# Reading a Nanobody Interface, One Replacement at a Time

The target is an HPr family phosphocarrier protein from Enorma.

Target sequence: MGTDGSCFATVTVRLPDGLHVALAYELAALIKTFDAKVSMRSWRREQAIRNGNDLLKLALRDGDSVDVSCSGSDAQALLDAVKGFLSGS

Starting nanobody, numbered sequentially along the chain: DVQLQESGGGLVQAGGSLRLSCAASGSISSADVVGWWRQAPGKEREFVARILKSGSTKLADSVKGRFTISIDSAENTLALQMNRLKPEDTAVYYCFAFDGGLYWGQGTQVTVSS

Every structure and every outcome below is computed, not measured: a structure prediction model scores each interface, and its verdict stands in for binding.

## CDR2 and the Phe98 side chain

The first round makes two replacements in the starting design, which serves as the current lead. In CDR2, leucine 52 to glutamate changes a side chain that rests against the target's Phe34, in a loop. In CDR3, phenylalanine 98 to tyrosine changes a ring that sits among the target's helical residues Leu30, Ala81 and Phe85. The result is a large predicted loss, and the lead stays as it was. The model no longer settles on a dependable binding pose, so no new contacts can be read. A likely reason is that both replacements bring polarity to places where the old side chains make nonpolar contacts, but the pair cannot be separated.

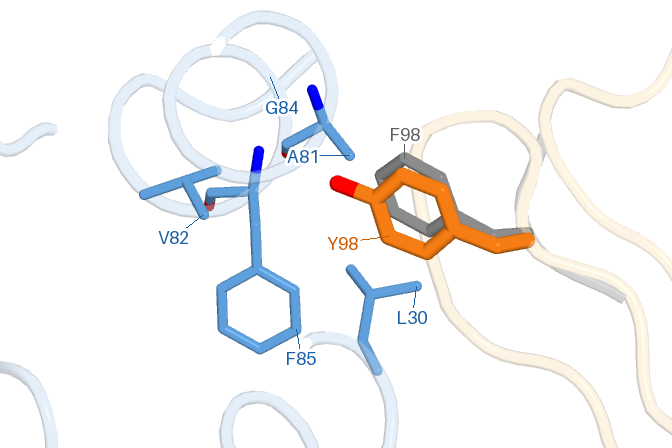
Phenylalanine 98 to tyrosine, laid onto the earlier pose, with target residues Leu30, Ala81, Val82, Gly84 and Phe85; the old side chain is gray, the new one orange and the target blue. Throughout, dashed lines are the polar contacts of just the one model drawn; some don't hold up in repeat predictions, and the text doesn't count them.

The next round pairs valine 33 to isoleucine, in CDR1, with leucine 52 to aspartate. Both old side chains touch the target's Phe34. This variant scores below the current lead, by a plain margin, and is set aside. Here the model does give a pose, but a shifted one. Ile33 now meets the target's Thr33 instead of Phe34, and Asp52 has no steady partner. In the framework, the binder's Trp37 gives up its packing against the target's Ala29, Lys32 and Thr33 and keeps only a hydrogen bond to the backbone of Lys32, while Phe47 picks up contacts with Phe34 and Asp35. The charge on aspartate probably suits the aromatic Phe34 poorly, though isoleucine 33 may share in the shift.

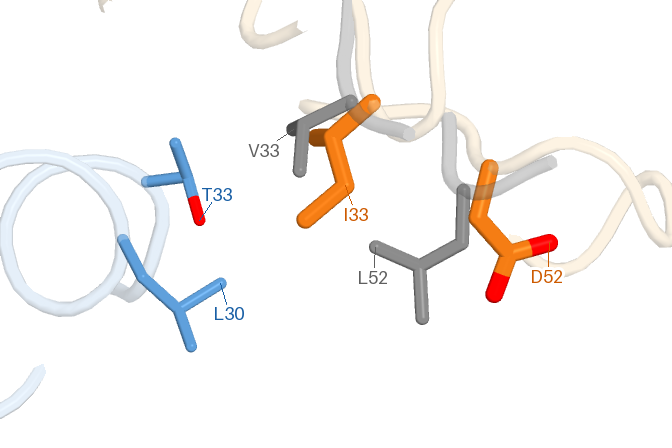
Valine 33 to isoleucine and leucine 52 to aspartate, with the old binder laid onto the new pose, beside target residues Leu30 and Thr33.

The third round turns to position 58, at the far end of CDR2, and returns to position 98. Lysine 58 to leucine replaces a side chain that hydrogen-bonds to the backbone of the target's Phe34 and lies along Asp35. Phenylalanine 98 to aspartate alters the ring set among Leu30, Ala81 and Phe85. Predicted affinity falls sharply, and the current lead is kept. No reliable pose emerges. Aspartate probably places a charge where the surroundings are largely nonpolar; leucine 58, for its part, has no side-chain group able to hydrogen-bond.

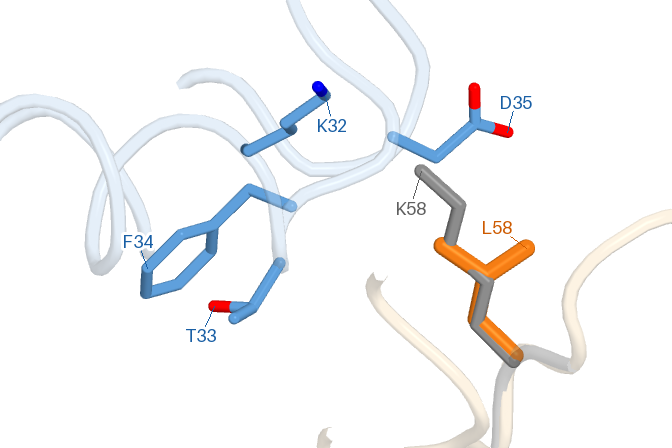
Lysine 58 to leucine, laid onto the earlier pose, with target residues Lys32, Thr33, Phe34 and Asp35.

## CDR3 from Phe98 to Leu102

Three replacements come together in the following round. Serine 56 to valine changes a CDR2 residue with no steady contact on the target. Phenylalanine 98 to leucine shrinks the side chain facing Leu30, Ala81 and Phe85, and leucine 102 to phenylalanine enlarges one that lies against the target's Glu26. The variant scores far below the current lead, which is retained, and its pose cannot be trusted. Leucine 98 is still nonpolar, so the loss of the aromatic ring is one plausible cause, but any of the three could contribute.

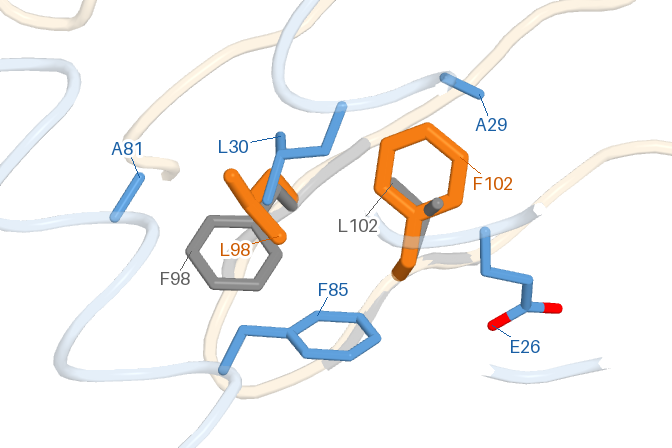
Phenylalanine 98 to leucine and leucine 102 to phenylalanine, laid onto the earlier pose, with target residues Glu26, Ala29, Leu30, Ala81 and Phe85.

Next, phenylalanine 98 to tyrosine is tried again, this time with leucine 102 to proline. The old residues are the same pair: Phe98 among Leu30, Ala81 and Phe85, and Leu102 against Glu26. Again there is a large predicted loss, and the lead does not change. The model offers no pose firm enough to interpret. Tyrosine keeps the ring and adds a hydroxyl, so the added polarity may be what this nonpolar site tolerates badly. Proline 102 could be just as responsible.

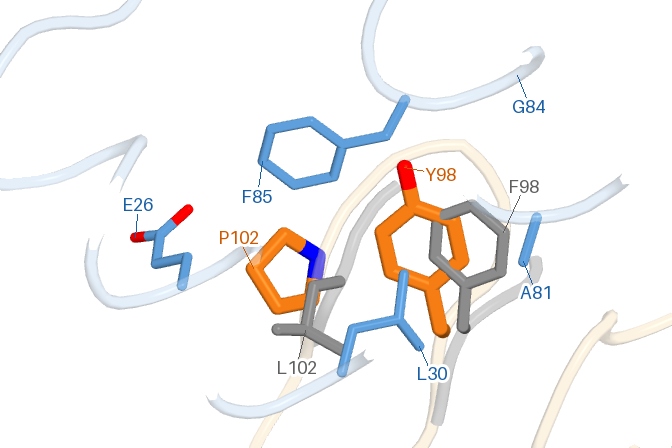
Phenylalanine 98 to tyrosine and leucine 102 to proline, with target residues Glu26, Leu30, Ala81, Gly84 and Phe85.

The sixth round leaves Phe98 alone. Glycine 100 to aspartate changes a residue that only grazes Ser89, the target's last residue, and leucine 102 to phenylalanine replaces the contact with Glu26. Predicted affinity decreases greatly, so neither replacement is carried forward. This time the new contacts are legible, and they look favorable: Asp100 hydrogen-bonds to Ser89 and rests against it, while Phe102 keeps Glu26 and adds Leu30 and Phe85. The contacts do not explain the result. The round is a useful caution that a longer contact list is not the same as a better predicted interface.

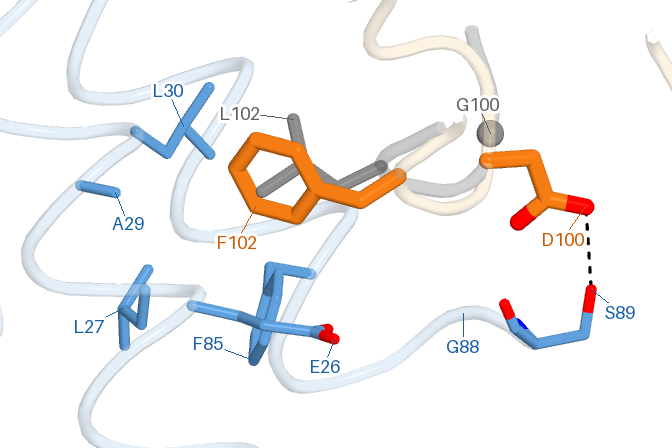
Glycine 100 to aspartate and leucine 102 to phenylalanine, with target residues Glu26, Leu27, Ala29, Leu30, Phe85, Gly88 and Ser89.

## The CDR2 arginine positions

Now serine 29 to leucine, in CDR1, is combined with lysine 58 to arginine. Ser29 has no steady contact with the target; Lys58 hydrogen-bonds to the backbone of Phe34 and touches Asp35. The result is a predicted gain, and this variant becomes the current lead, carrying both replacements. Arg58 hydrogen-bonds to the backbone of the target's Lys32 and Thr33 and lies against Phe34 and Asp35. Leu29 still reaches nothing steadily. Arginine's larger, positively charged side chain, with more hydrogen-bonding capacity than lysine's, is a reasonable explanation, although leucine 29 is not ruled out as a contributor.

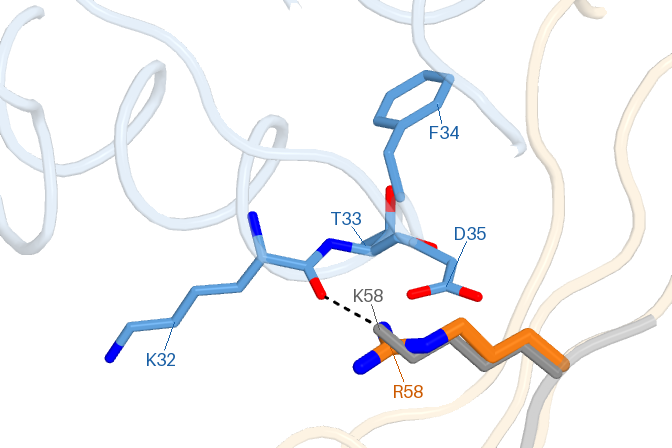
Lysine 58 to arginine, with target residues Lys32, Thr33, Phe34 and Asp35.

From this lead, the next round makes arginine 50 to lysine and leucine 102 to aspartate. Arg50, in CDR2, hydrogen-bonds to the backbone of the target's Thr33, packs against that residue and forms a salt bridge with Asp74. Leu102 touches Glu26. Predicted affinity falls by a large margin, and the lead stands. The pose is not dependable. Lysine preserves the positive charge at position 50, so a simple loss of charge there cannot be the cause; aspartate 102, however, would bring a negative charge toward the negative Glu26, which is a likely source of trouble.

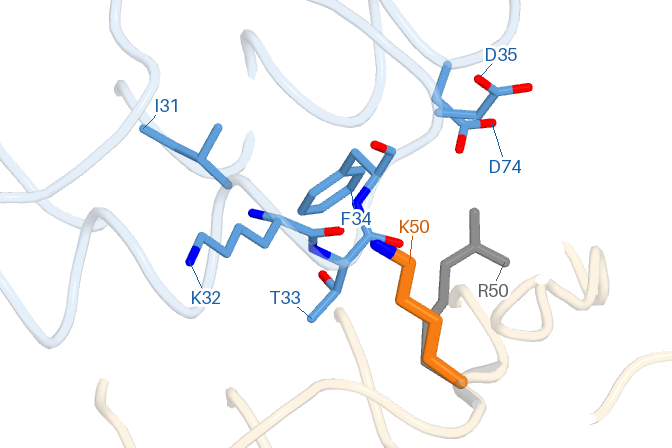
Arginine 50 to lysine, laid onto the earlier pose, with target residues Ile31, Lys32, Thr33, Phe34, Asp35 and Asp74.

The ninth round replaces three contact residues at once: arginine 50 to asparagine, arginine 58 to tyrosine and phenylalanine 98 to alanine. The first gives up the residue bound to Thr33 and Asp74, the second the one bound to the backbone of Lys32 and Thr33, and the third the ring among Leu30, Ala81 and Phe85. The variant scores far below the lead and is dropped, with no pose worth reading. Both positive charges and one large nonpolar side chain disappear together, which plausibly accounts for the loss without showing which matters most.

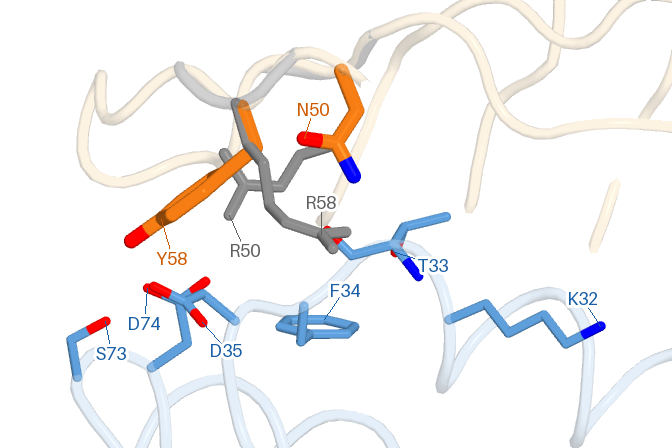
Arginine 50 to asparagine and arginine 58 to tyrosine, laid onto the earlier pose, with target residues Lys32, Thr33, Phe34, Asp35, Ser73 and Asp74.

Another triple follows: arginine 58 to isoleucine, phenylalanine 98 to proline and glycine 100 to valine. Arg58 and Phe98 hold the contacts just described, and Gly100 has only a marginal touch on Ser89. There is a large predicted loss, and the current lead remains. No trustworthy pose is found. Isoleucine cannot supply the charge or hydrogen bonds of arginine, and that may be part of the answer, but the other two replacements cloud it.

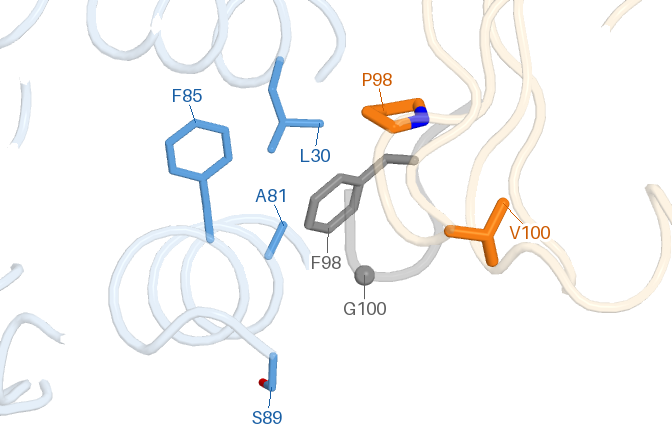
Phenylalanine 98 to proline and glycine 100 to valine, laid onto the earlier pose, with target residues Leu30, Ala81, Phe85 and Ser89.

The next variant confines itself to CDR2, with arginine 50 to histidine and arginine 58 to valine. The old side chains grip the backbone of Lys32 and Thr33 between them, and Arg50 also pairs with Asp74. Predicted affinity again decreases greatly, and the lead is unchanged. Phe98 is intact here, yet the pose is still lost, so disturbing the two arginines together is enough to spoil the prediction. Reduced positive charge near Asp35 and Asp74 is the probable reason.

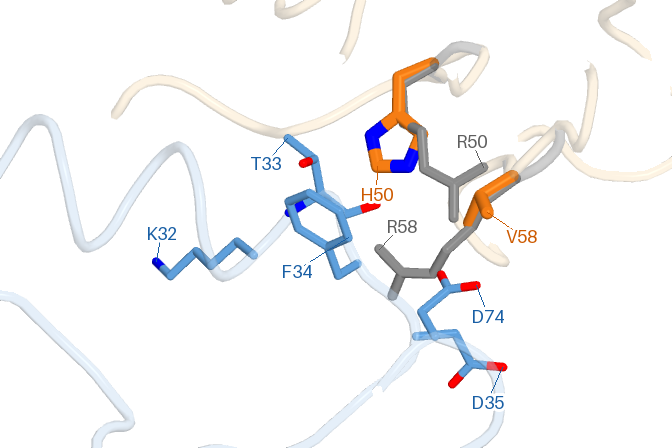
Arginine 50 to histidine and arginine 58 to valine, laid onto the earlier pose, with target residues Lys32, Thr33, Phe34, Asp35 and Asp74.

## The aromatic and aliphatic side chains of CDR3

Phenylalanine 96 to glycine and phenylalanine 98 to glutamate come next. Phe96 lies against the target's Thr33; Phe98 sits among Leu30, Ala81 and Phe85. The variant scores far below the current lead, which is kept, and its pose is unreliable. Glycine has no side chain to fill the space of a ring, and glutamate swaps the other ring for a charge, so the likely cause is the loss of nonpolar bulk.

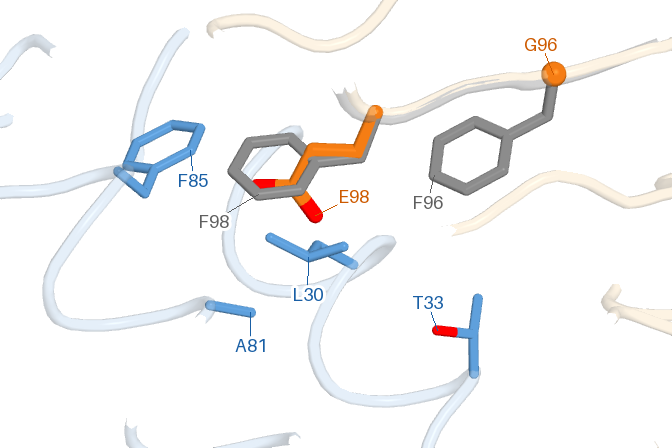
Phenylalanine 96 to glycine and phenylalanine 98 to glutamate, laid onto the earlier pose, with target residues Leu30, Thr33, Ala81 and Phe85.

The following round keeps Phe98 and makes leucine 52 to glutamine, phenylalanine 96 to leucine and leucine 102 to arginine. The old residues touch Phe34, Thr33 and Glu26 of the target, in that order. A large predicted loss results, and nothing is carried forward. The pose cannot be read with confidence. Arginine 102 might be expected to pair with the negative Glu26, but any such benefit does not rescue the set. Glutamine's polarity against Phe34 is one possible reason among several.

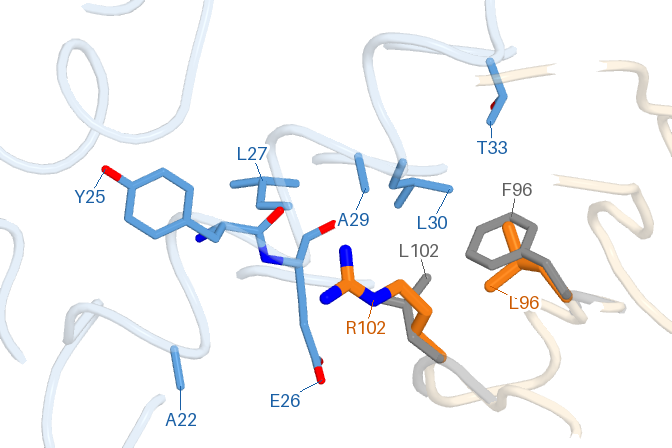
Phenylalanine 96 to leucine and leucine 102 to arginine, laid onto the earlier pose, with target residues Ala22, Tyr25, Glu26, Leu27, Ala29, Leu30 and Thr33.

Phenylalanine 98 to asparagine is then paired with leucine 102 to phenylalanine, again replacing the contacts with Leu30, Ala81 and Phe85 and with Glu26. Predicted affinity falls far below that of the lead, which stays. The contacts are visible this time. Asn98 reaches only Leu30, Phe102 touches Glu26, Leu30 and Phe85, and Arg58 loses its contact with Asp35. Asparagine is smaller and polar, so it probably cannot replace the nonpolar contacts of the ring; Phe102 does not make up the difference.

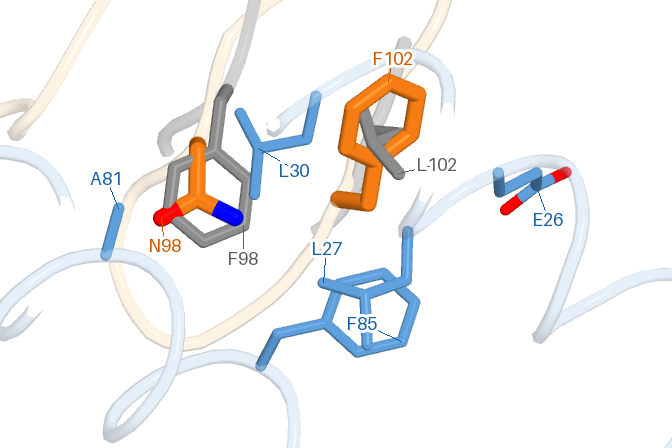
Phenylalanine 98 to asparagine and leucine 102 to phenylalanine, with target residues Glu26, Leu27, Leu30, Ala81 and Phe85.

## Positions 31, 56 and 100, and their neighbors

This round makes alanine 31 to phenylalanine in CDR1, serine 56 to lysine in CDR2 and glycine 100 to methionine in CDR3. Ala31 and Ser56 have no steady contact, and Gly100 only brushes Ser89. The variant scores above the current lead and replaces it, with all three changes carried forward. Lys56 forms a salt bridge with the target's Asp74 and hydrogen-bonds to the backbone of Ser73. Met100 rests against Gly84 and Gly88, and Arg58 adds packing against Thr33. Phe31 finds no steady partner. The attraction between lysine and Asp74 is a likely contributor, but the three replacements are not tested apart.

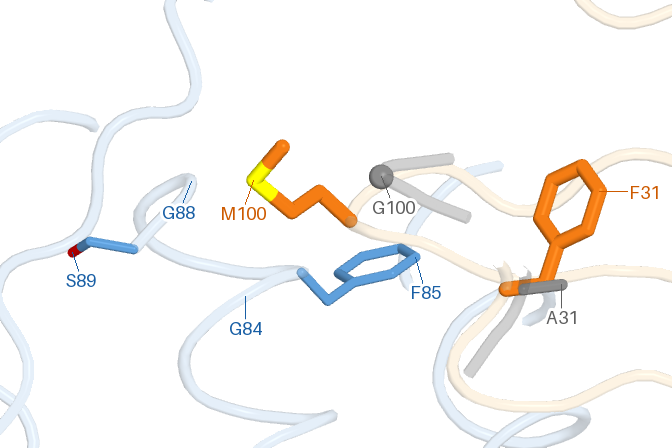
Alanine 31 to phenylalanine and glycine 100 to methionine, with target residues Gly84, Phe85, Gly88 and Ser89.

With that lead in place, leucine 52 to serine and arginine 58 to leucine are tried. Leu52 touches Phe34, while Arg58 hydrogen-bonds to the backbone of Lys32 and Thr33 and lies against Thr33, Phe34 and Asp35. There is a large predicted loss, and the lead holds. The pose is no longer dependable. The pair puts a small polar residue where a nonpolar one was and a nonpolar one where a charge was, a reversal that plausibly undermines this side of CDR2.

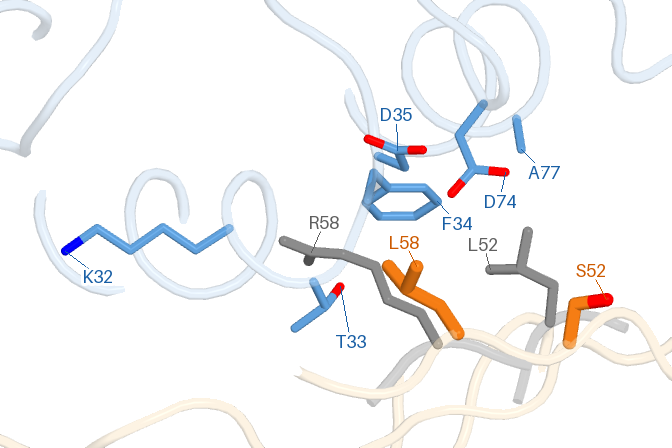
Leucine 52 to serine and arginine 58 to leucine, with target residues Lys32, Thr33, Phe34, Asp35, Asp74 and Ala77.

Aspartate 99 to lysine and glycine 101 to lysine then change two CDR3 residues that have no steady contact with the target. Predicted affinity rises, and the variant becomes the new lead. Neither lysine gains a steady contact of its own. The one visible difference is that the neighboring Leu102 now touches Leu30 as well as Glu26. That may help, but the contacts give only a partial account of the gain.

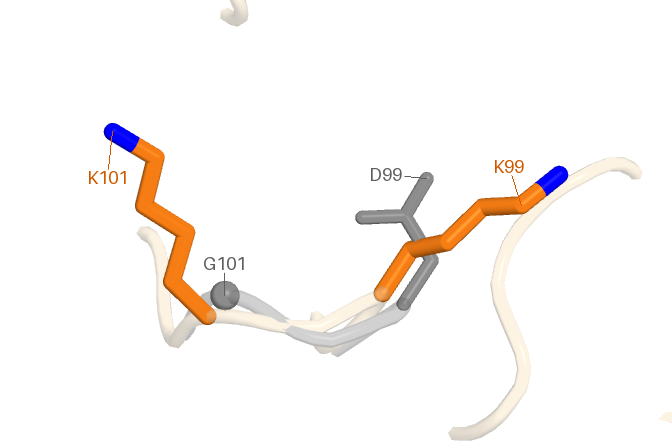
Aspartate 99 to lysine and glycine 101 to lysine, with no target residue close enough to be drawn.

## CDR1, CDR2 and CDR3 together

One round spans all three loops: valine 33 to methionine, arginine 58 to lysine and phenylalanine 98 to glycine. Val33 touches Phe34, Arg58 holds the backbone of Lys32 and Thr33, and Phe98 sits among Leu30, Ala81 and Phe85. The variant scores far below the current lead, which is retained, and yields no firm pose. Lysine 58 was present in the starting design, whose pose was readable, so it is unlikely to be the whole cause. Removing the ring at position 98 altogether is a more probable one.

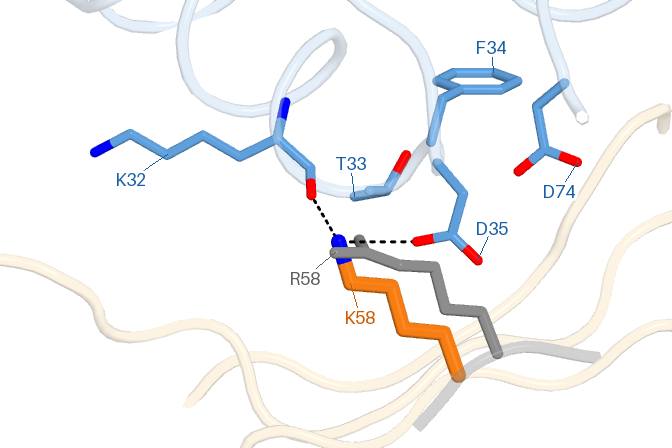
Arginine 58 to lysine, with target residues Lys32, Thr33, Phe34, Asp35 and Asp74.

Another round combines arginine 50 to glutamate, leucine 52 to isoleucine and phenylalanine 98 to leucine. The old residues are the partner of Thr33 and Asp74, the side chain against Phe34, and the ring among Leu30, Ala81 and Phe85. Predicted affinity decreases by a large margin, and the lead is unchanged. The pose is again unreliable. Glutamate would set a negative charge near the negative Asp74, a likely source of repulsion, though the other two replacements may add to the loss.

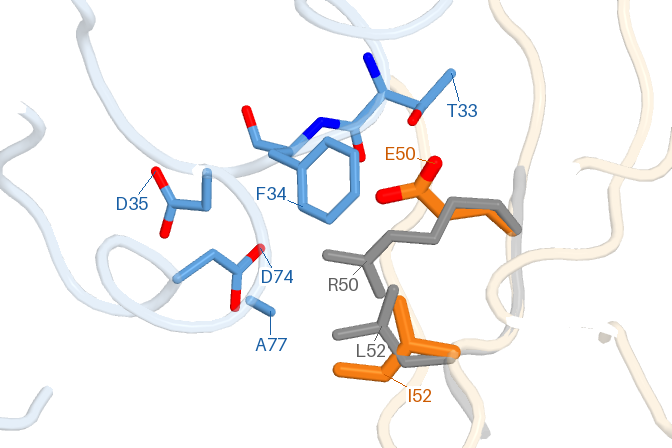
Arginine 50 to glutamate and leucine 52 to isoleucine, laid onto the earlier pose, with target residues Thr33, Phe34, Asp35, Asp74 and Ala77.

The overall best is therefore the lead set by the lysines at positions 99 and 101. It also carries Leu29, Phe31, Lys56, Arg58 and Met100, and it scores far above the starting design.

Final sequence: DVQLQESGGGLVQAGGSLRLSCAASGSILSFDVVGWWRQAPGKEREFVARILKSGKTRLADSVKGRFTISIDSAENTLALQMNRLKPEDTAVYYCFAFKMKLYWGQGTQVTVSS

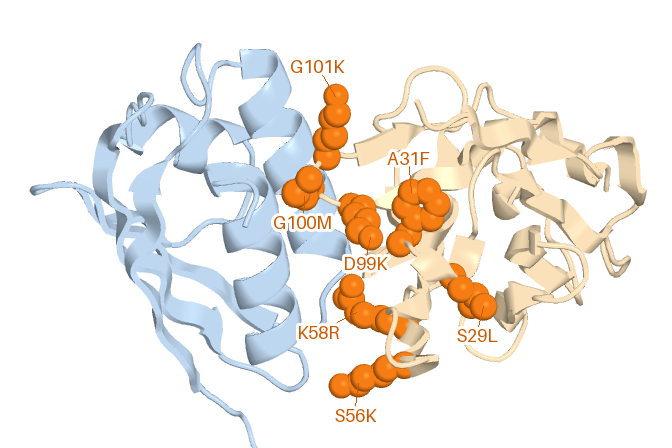
The whole final complex, with the target in pale blue, the binder in pale orange and the side chains that differ from the start as orange spheres.

## What this target wants from a binder

The predictions favor a nonpolar core flanked by positive charge. At the core, position 98 wants phenylalanine, set among the target's Leu30, Ala81 and Phe85. Polar, charged, smaller and aliphatic substitutes all appear in variants with large predicted losses, and so does tyrosine. Each had company, so the case is consistent but not isolated. Phe96, against Thr33, is best kept too, on thinner evidence.

Position 102 favors leucine. Phenylalanine there gains contacts but never appears in a better-scoring design, and proline, aspartate and arginine fare no better in combination. At position 52, leucine suits Phe34; polar and charged residues are best avoided, and even isoleucine appears only in a losing set. Valine 33 is the sensible default, since neither isoleucine nor methionine has come with a gain.

Around this core, CDR2 favors positive side chains that can also hydrogen-bond. Arginine at position 50 serves Thr33 and Asp74, and no substitute, not even lysine, has appeared without a large predicted loss. Arginine at position 58 reaches the backbone of Lys32 and Thr33; lysine is workable in the starting design, while nonpolar residues and tyrosine come only with losses. Lysine at position 56 adds a partner for Asp74 and Ser73.

At position 100, methionine accompanies a gain, while aspartate and valine accompany losses. Lysines at 99 and 101, leucine at 29 and phenylalanine at 31 also belong to improved designs, but without steady contacts of their own, so their value remains uncertain. The framework residues Trp37 and Phe47 touch the target throughout the final interface and were never replaced, so keeping them is prudent, not proven.